Side-chain changes in a nanobody against a YcgL domain protein

The target is the YcgL domain-containing protein WQ56_16650 from Pseudomonadota.

Target sequence: MHAYVYKSQRKADTYVYLAARDAFDVLPAPLRAELGALAFVLDVALTPDRRLARENPAHVRENLQAQGFHLQMPPRAAADPLTEDWSGDA

Starting nanobody: ELQLVESGGGLVQAGGSLTVSCAASGRSISIFEMGWSRQAPGKERELVAVIDLNGRKKYADTVKGRFTISRDNAKNTLYLQMNSLKPEDTAMYYCAAHDFFSGGDYYWGQGTQVTVSG

The nanobody's first binding loop, CDR1, lies against target Pro28 and helical residues Pro30, Leu31 and Glu34. CDR2 meets the target strand around Leu71, CDR3 reaches target Lys11, Met73 and Pro74, and framework Leu47 rests on target Leu82 and Trp86. Numbering is sequential along each chain and follows no antibody scheme.

All structures and effects on binding are computed, not measured. Each mutant changes the running best nanobody, initially the starting design, and is compared with it.

Mutant 1. F100Y adds a hydroxyl to a CDR3 ring that lies against target Met73, Pro74 and Arg76. The binder with this change is predicted to be comparable to the running best, which stands. Tyr100 keeps those contacts and hydrogen-bonds to the backbone of target Pro74, perhaps gaining only enough to repay the loss of water from the hydroxyl.

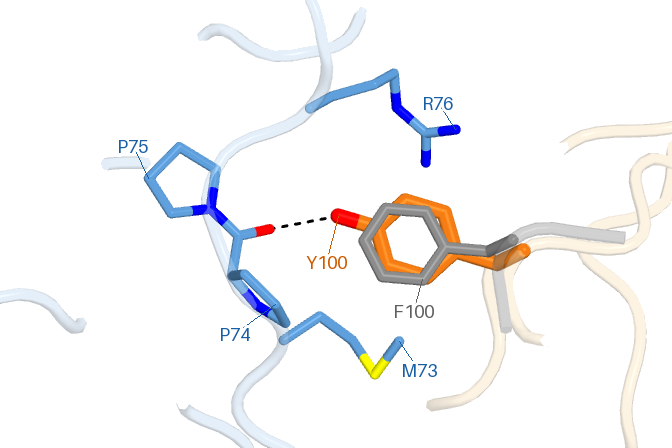
F100Y beside target Met73, Pro74 and Arg76, with the old side chain gray, the new one orange and target residues blue. Dashes in these pictures mark polar contacts in a single prediction; a bond that most other predictions lack is treated as absent in the text.

Mutant 2. R27Y replaces a CDR1 arginine that grazes target Glu34, and Y59R replaces a CDR2 tyrosine with no stable target contact. After these changes, the binder is expected to bind as before, and neither is kept. Tyr27 finds no lasting partner and Arg59 only brushes target Trp86 and Asp89, so both seem peripheral. A backbone hydrogen bond to target Lys11 passes from binder Phe101 to Phe100.

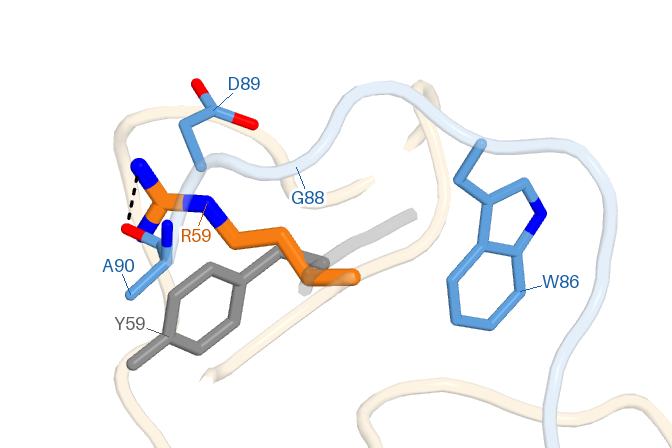
Y59R near target Trp86 and Asp89.

Mutant 3. N54I replaces a CDR2 asparagine that rests on target Leu71, hydrogen-bonds to that residue's backbone and uses its own backbone to bond to target Gln67. F100M removes the ring beside target Met73, Pro74 and Arg76. This mutant is predicted to bind far less avidly and is dropped. It cannot be placed reliably on the target. Isoleucine has no side-chain hydrogen-bonding group, a plausible cause, but the two changes cannot be separated.

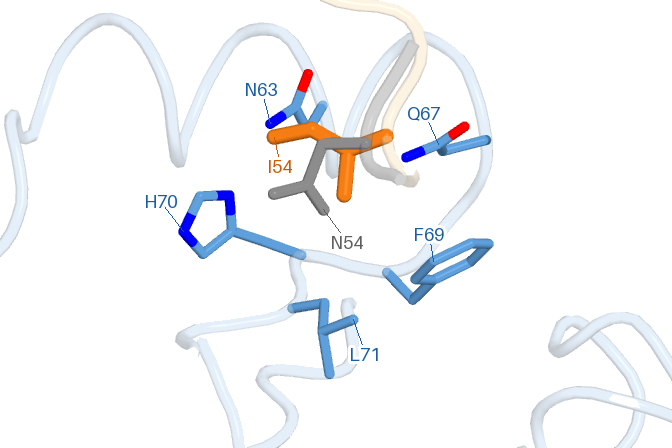
N54I laid onto the earlier design's pose, with target Gln67, His70 and Leu71.

Mutant 4. N54H alone alters the asparagine bonded to target Gln67 and Leu71. The binder with N54H is a comparable hit in the prediction, so Asn54 stays. His54 preserves both hydrogen bonds, adds another to target Gln67 and lies against target Asn63, Phe69 and His70. Its polar ring can apparently stand in for the amide along this strand.

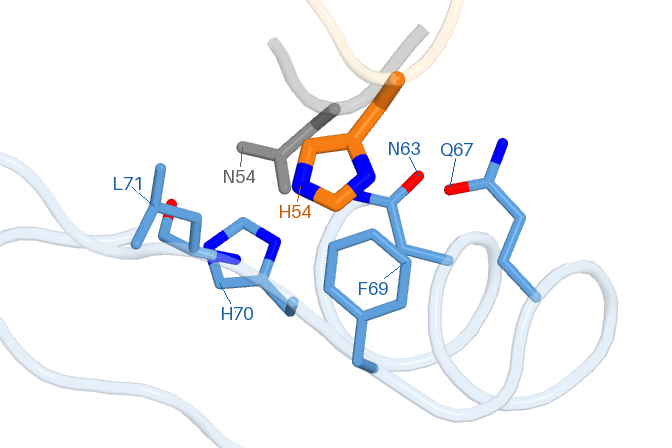
N54H among target Asn63, Gln67, Phe69, His70 and Leu71.

Mutant 5. N54G removes the same side chain from its place against target Leu71. After N54G, the binder is expected to bind far more loosely, and the change is rejected. No dependable pose emerges. This single change shows that the position matters, probably because glycine gives up the side-chain contacts and also makes CDR2 more flexible.

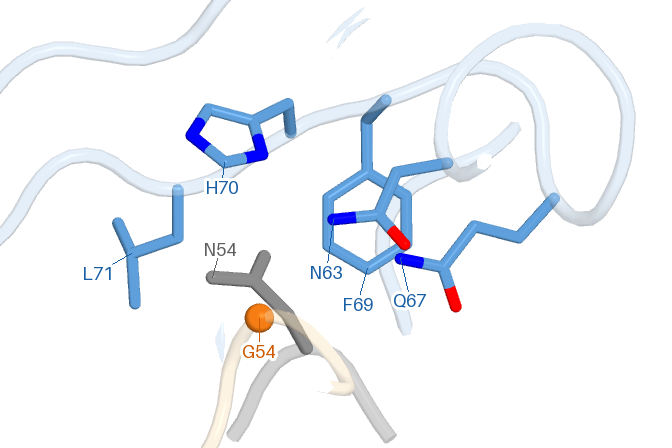
N54G beside target Asn63, Gln67 and Leu71.

Mutant 6. Y106S shrinks a CDR3 tyrosine that leans on target Leu82. The mutant is predicted to bind about as well as the running best and is not retained. Ser106 touches target Pro81 instead, while binder His98 gains contact with target Asp80, which may offset the missing ring.

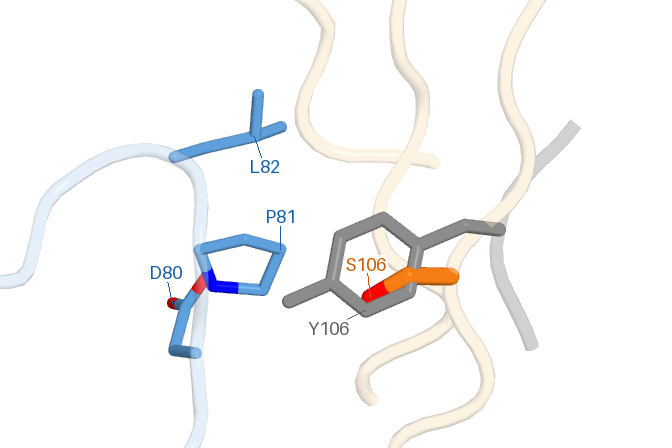
Y106S with target Asp80, Pro81 and Leu82.

Mutant 7. E33L replaces a CDR1 glutamate salt-bridged to target Arg76, and F100V shortens the side chain lying against target Met73, Pro74 and Arg76. The binder with both is a stronger predicted hit and becomes the running best. Leu33 only grazes target Asp80, Leu82 and Thr83, and Val100 keeps just target Met73. Binder Arg27 gains a salt bridge to target Glu34, while binder Phe101 loses its backbone bond to target Lys11. Removing a negative charge near the target's acidic tail may help, but neither change is tested alone.

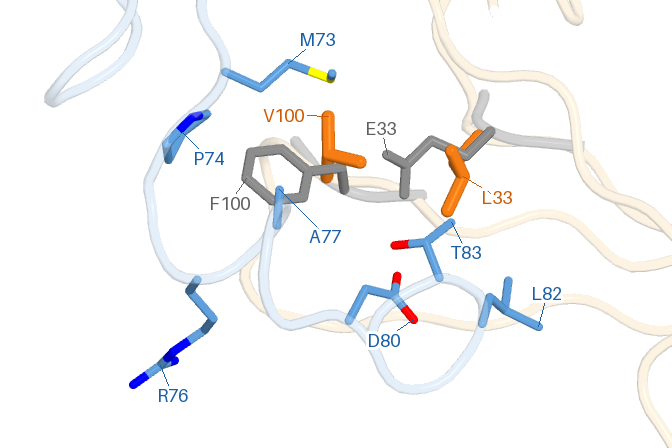
E33L and F100V with target Met73, Arg76, Asp80 and Leu82.

Mutant 8. K58R exchanges a CDR2 lysine resting on target Trp86, and D105K reverses a CDR3 charge that has no lasting target partner. After these changes, the binder is expected to bind more tightly, and both are carried forward. Neither new residue holds a steady contact, so the contacts do not explain the gain. A more positive binder might suit the acidic target at longer range.

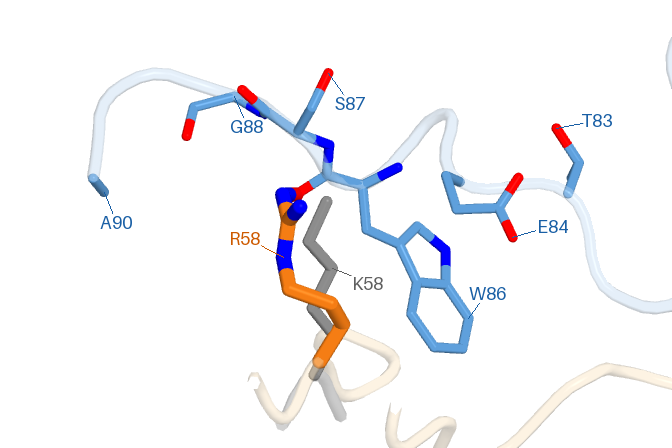
K58R near target Glu84, Trp86 and Ser87.

Mutant 9. L33H in CDR1 and Y59V in CDR2 alter two residues that make no persistent target contact in the running best. The mutant is predicted to bind far less avidly and is discarded. Its placement is uncertain, and lost direct contacts offer no explanation. Either change might disturb the packing that supports the binder's loops.

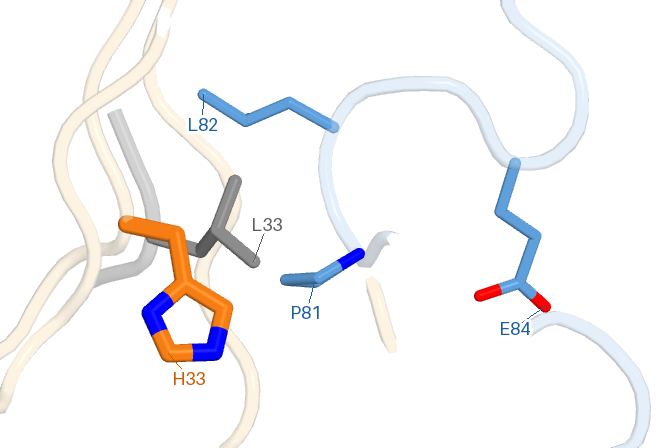
L33H near target Pro81, Leu82 and Glu84.

Mutant 10. A97I enlarges a CDR3 alanine with no stable target contact, while F101V trims a ring lying among target Lys11, Leu31, Leu35 and Pro74. The binder with this pair is a far weaker predicted hit, and neither change is kept. No reliable pose is found. Valine may be too short to fill this largely hydrophobic patch, although Ile97 could also distort the base of CDR3.

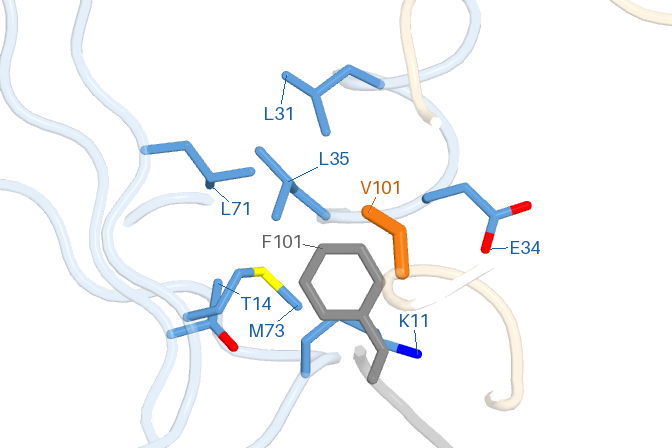
F101V among target Lys11, Thr14, Leu31 and Leu35.

Mutant 11. N54S shortens the asparagine that now touches target Asn63 as well as bonding to Gln67 and Leu71. G103D adds a charge at a CDR3 position without steady target contact. After these changes, the binder is expected to bind far more loosely, so both are dropped. Ser54 retains the two hydrogen bonds but no longer packs against target Leu71, and the salt bridge from binder Arg27 to target Glu34 disappears. Serine may be too small, or Asp103, which finds no partner, may strain a loop that needs glycine.

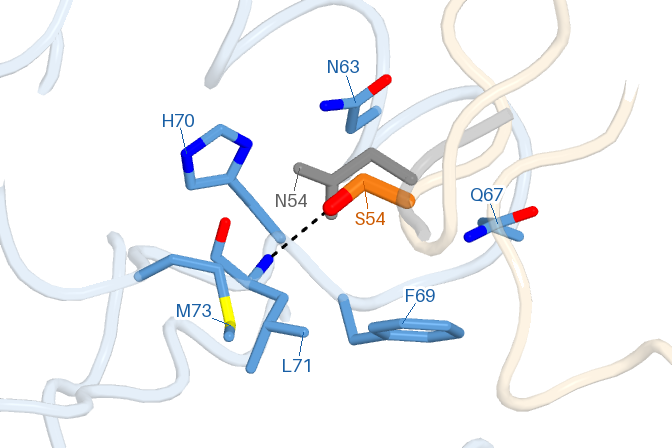
N54S beside target Asn63, Gln67 and Leu71.

Mutant 12. S30L puts a larger, nonpolar side chain where a CDR1 serine touches target Pro28. The mutant is predicted to bind more avidly and becomes the running best. Leu30 meets the same proline, whose nonpolar ring probably suits leucine better than serine. The pose also shifts, with binder Phe101 trading target Leu31 for Glu34, so the benefit may not be purely local.

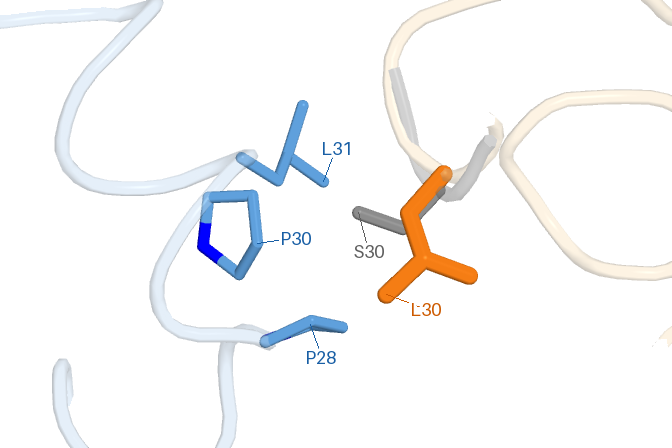
S30L with target Pro28, Pro30 and Leu31.

Mutant 13. R56S removes a long CDR2 side chain that lies against target His59. The binder with R56S is computed to be a comparable hit, and Arg56 stays. In a shifted pose, Ser56 only brushes target Asn63, suggesting that the histidine contact contributes little.

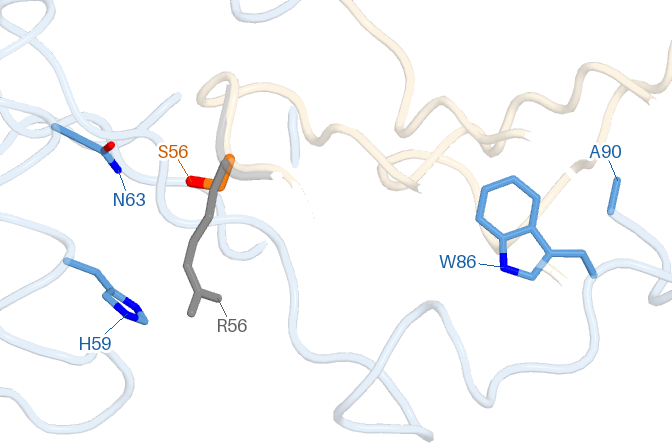
R56S near target His59 and Asn63.

Mutant 14. R58N replaces an arginine that rests on target Trp86 in the running best. After R58N, the binder is expected to bind as before, and the change is not adopted. The pose moves and Asn58 meets target Leu82, while binder Ala96 loses that leucine and binder Tyr106 loses its hydrogen bond and packing with target Asp80. The target's tail seems to accept more than one arrangement.

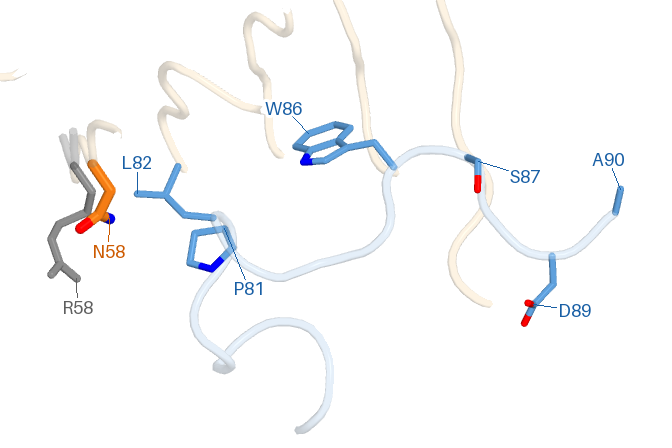
R58N with target Leu82 and Trp86.

Mutant 15. R58Y puts a ring in place of the arginine on target Trp86, and S102N alters a CDR3 serine that grazes target Lys11. The mutant is predicted to bind much as the running best does, and neither change is kept. In the shifted pose, Tyr58 lies on target Pro81 and Leu82, and Asn102 hydrogen-bonds to target Lys11. Binder Ala96 and Tyr106 lose the same contacts as in mutant 14, so gains and losses may cancel.

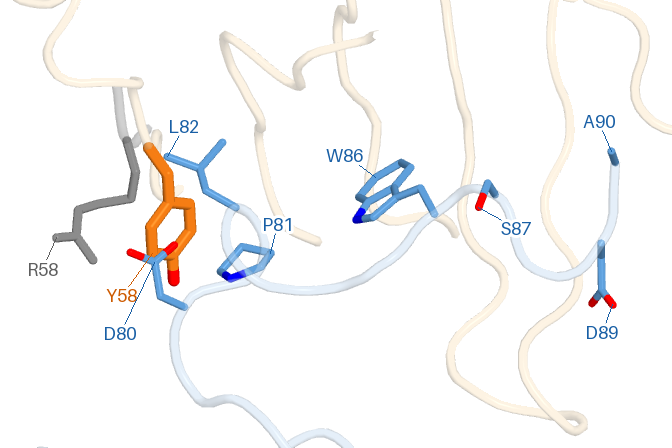
R58Y with target Pro81, Leu82 and Trp86.

Mutant 16. D52I replaces a CDR2 aspartate lying against target Met73, and H98T replaces a CDR3 histidine that lightly touches target Asp80 and Leu82. The binder with both is a far weaker predicted hit and is set aside. It has no trustworthy pose. Binder Asp52 may help shape the turn carrying Asn54, a job ill suited to a branched, nonpolar residue, though H98T could also contribute.

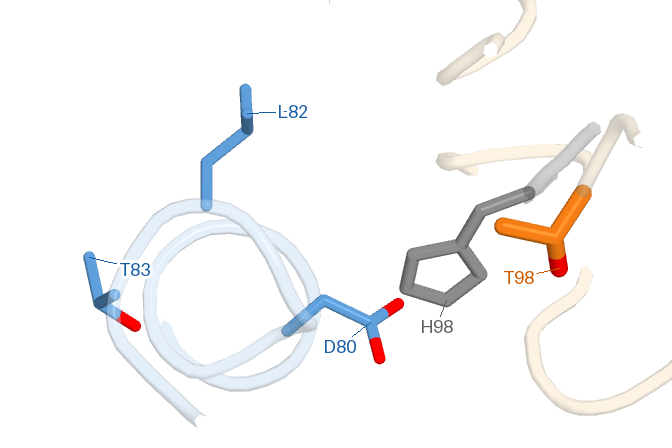
H98T near target Asp80, Leu82 and Thr83.

Mutant 17. D52V changes the aspartate beside target Met73, and R58L changes the arginine on target Trp86. After these changes, the binder is expected to bind far more loosely, and both are rejected. Again the complex cannot be modelled with confidence. Because binder position 58 tolerates asparagine and tyrosine, suspicion falls on the loss of Asp52, although no mutant isolates it.

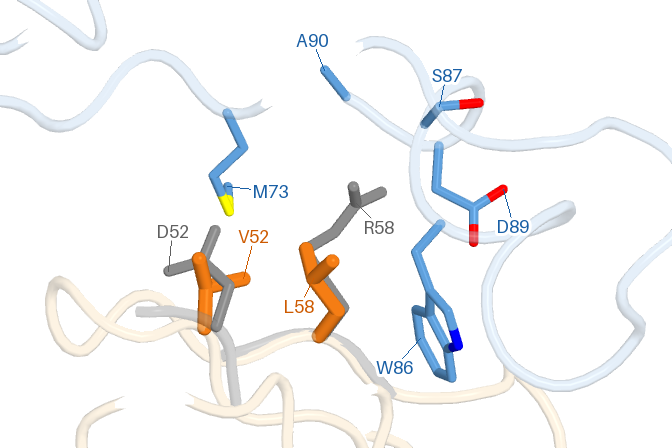
R58L and D52V laid onto the earlier design's pose, with target Met73 and Trp86.

Mutant 18. L30I moves the branch point of the side chain on target Pro28, and L53M replaces a CDR2 leucine that touches target Leu71 and Met73. The mutant is predicted to bind less avidly, so both leucines stay. The new residues keep their partners and Ile30 adds target Pro30, but the pose shifts, separating binder Phe101 from target Leu35 and binder Ala96 from target Leu82. Shape, beyond hydrophobicity alone, appears to matter at one or both positions.

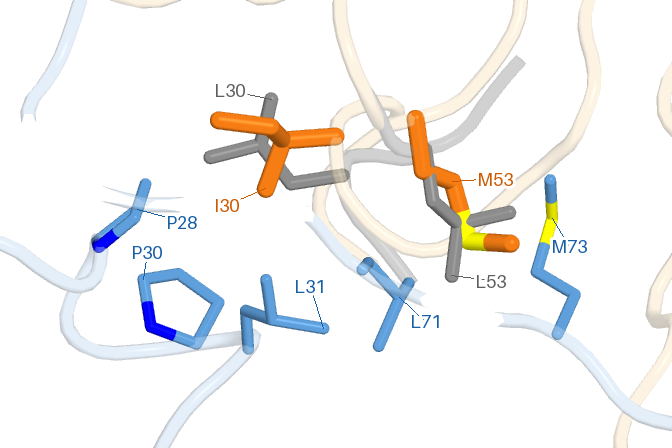
L53M and L30I with target Pro28, Pro30, Leu71 and Met73.

Mutant 19. N54D turns the amide beside target Asn63, Gln67 and Leu71 into a carboxylate, and Y59I replaces a tyrosine now resting on target Trp86. The binder with this pair is a far weaker predicted hit and is dropped. In a shifted pose, Asp54 keeps the backbone bond to target Gln67 and hydrogen-bonds to target Asn63 and His70, but loses target Leu71. Ile59 only skims target Leu82, and binder Val50 and Arg58 also leave target Trp86. Aspartate's lack of a side-chain hydrogen-bond donor may be responsible, as may the lost tryptophan packing.

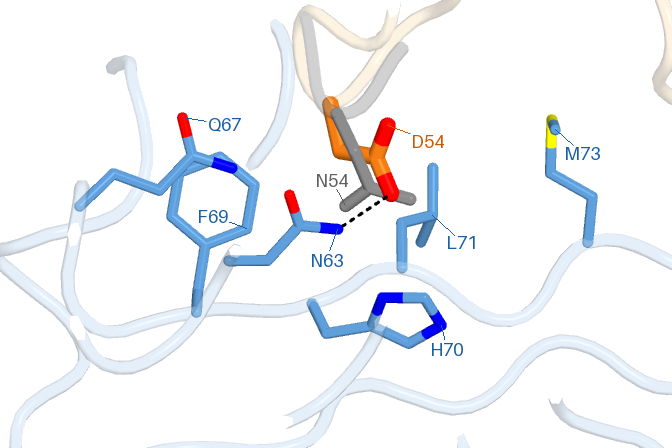
N54D among target Asn63, Gln67, His70 and Leu71.

The best design overall is mutant 12, which carries S30L, E33L, K58R, F100V and D105K. It is predicted to bind far better than the starting nanobody, and its interface is modelled with confidence.

Final sequence: ELQLVESGGGLVQAGGSLTVSCAASGRSILIFLMGWSRQAPGKERELVAVIDLNGRKRYADTVKGRFTISRDNAKNTLYLQMNSLKPEDTAMYYCAAHDVFSGGKYYWGQGTQVTVSG

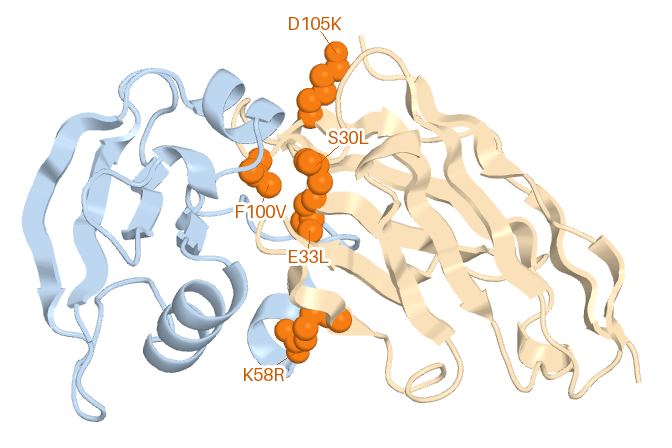
The final complex, with the target pale blue, the binder pale orange and side chains that differ from the start as orange spheres.

The predictions favor a binder that combines a polar anchor on the target's Leu71 strand with nonpolar packing around it. The anchor is binder position 54, where asparagine or histidine offers both a hydrogen-bond donor and some bulk. Beside it, binder Asp52, Leu53 and Val100 cover target Met73. Leucine at binder position 30, against target Pro28, is the only change favored on its own. Binder Ile31 and Phe101 cover the nearby helical surface, while binder Leu47, Val50 and Tyr59 meet target Trp86. Binder Leu33 with Val100, and Arg58 with Lys105, are favored as pairs.

Binder positions 56, 58 and 106 tolerate quite different side chains. The clearest thing to avoid is glycine at 54. On the less certain evidence of paired changes, the predictions also disfavor isoleucine, serine or aspartate at 54, branched nonpolar residues at 52 or 59, a small side chain at 101, and reshaping the leucines at 30 and 53 together.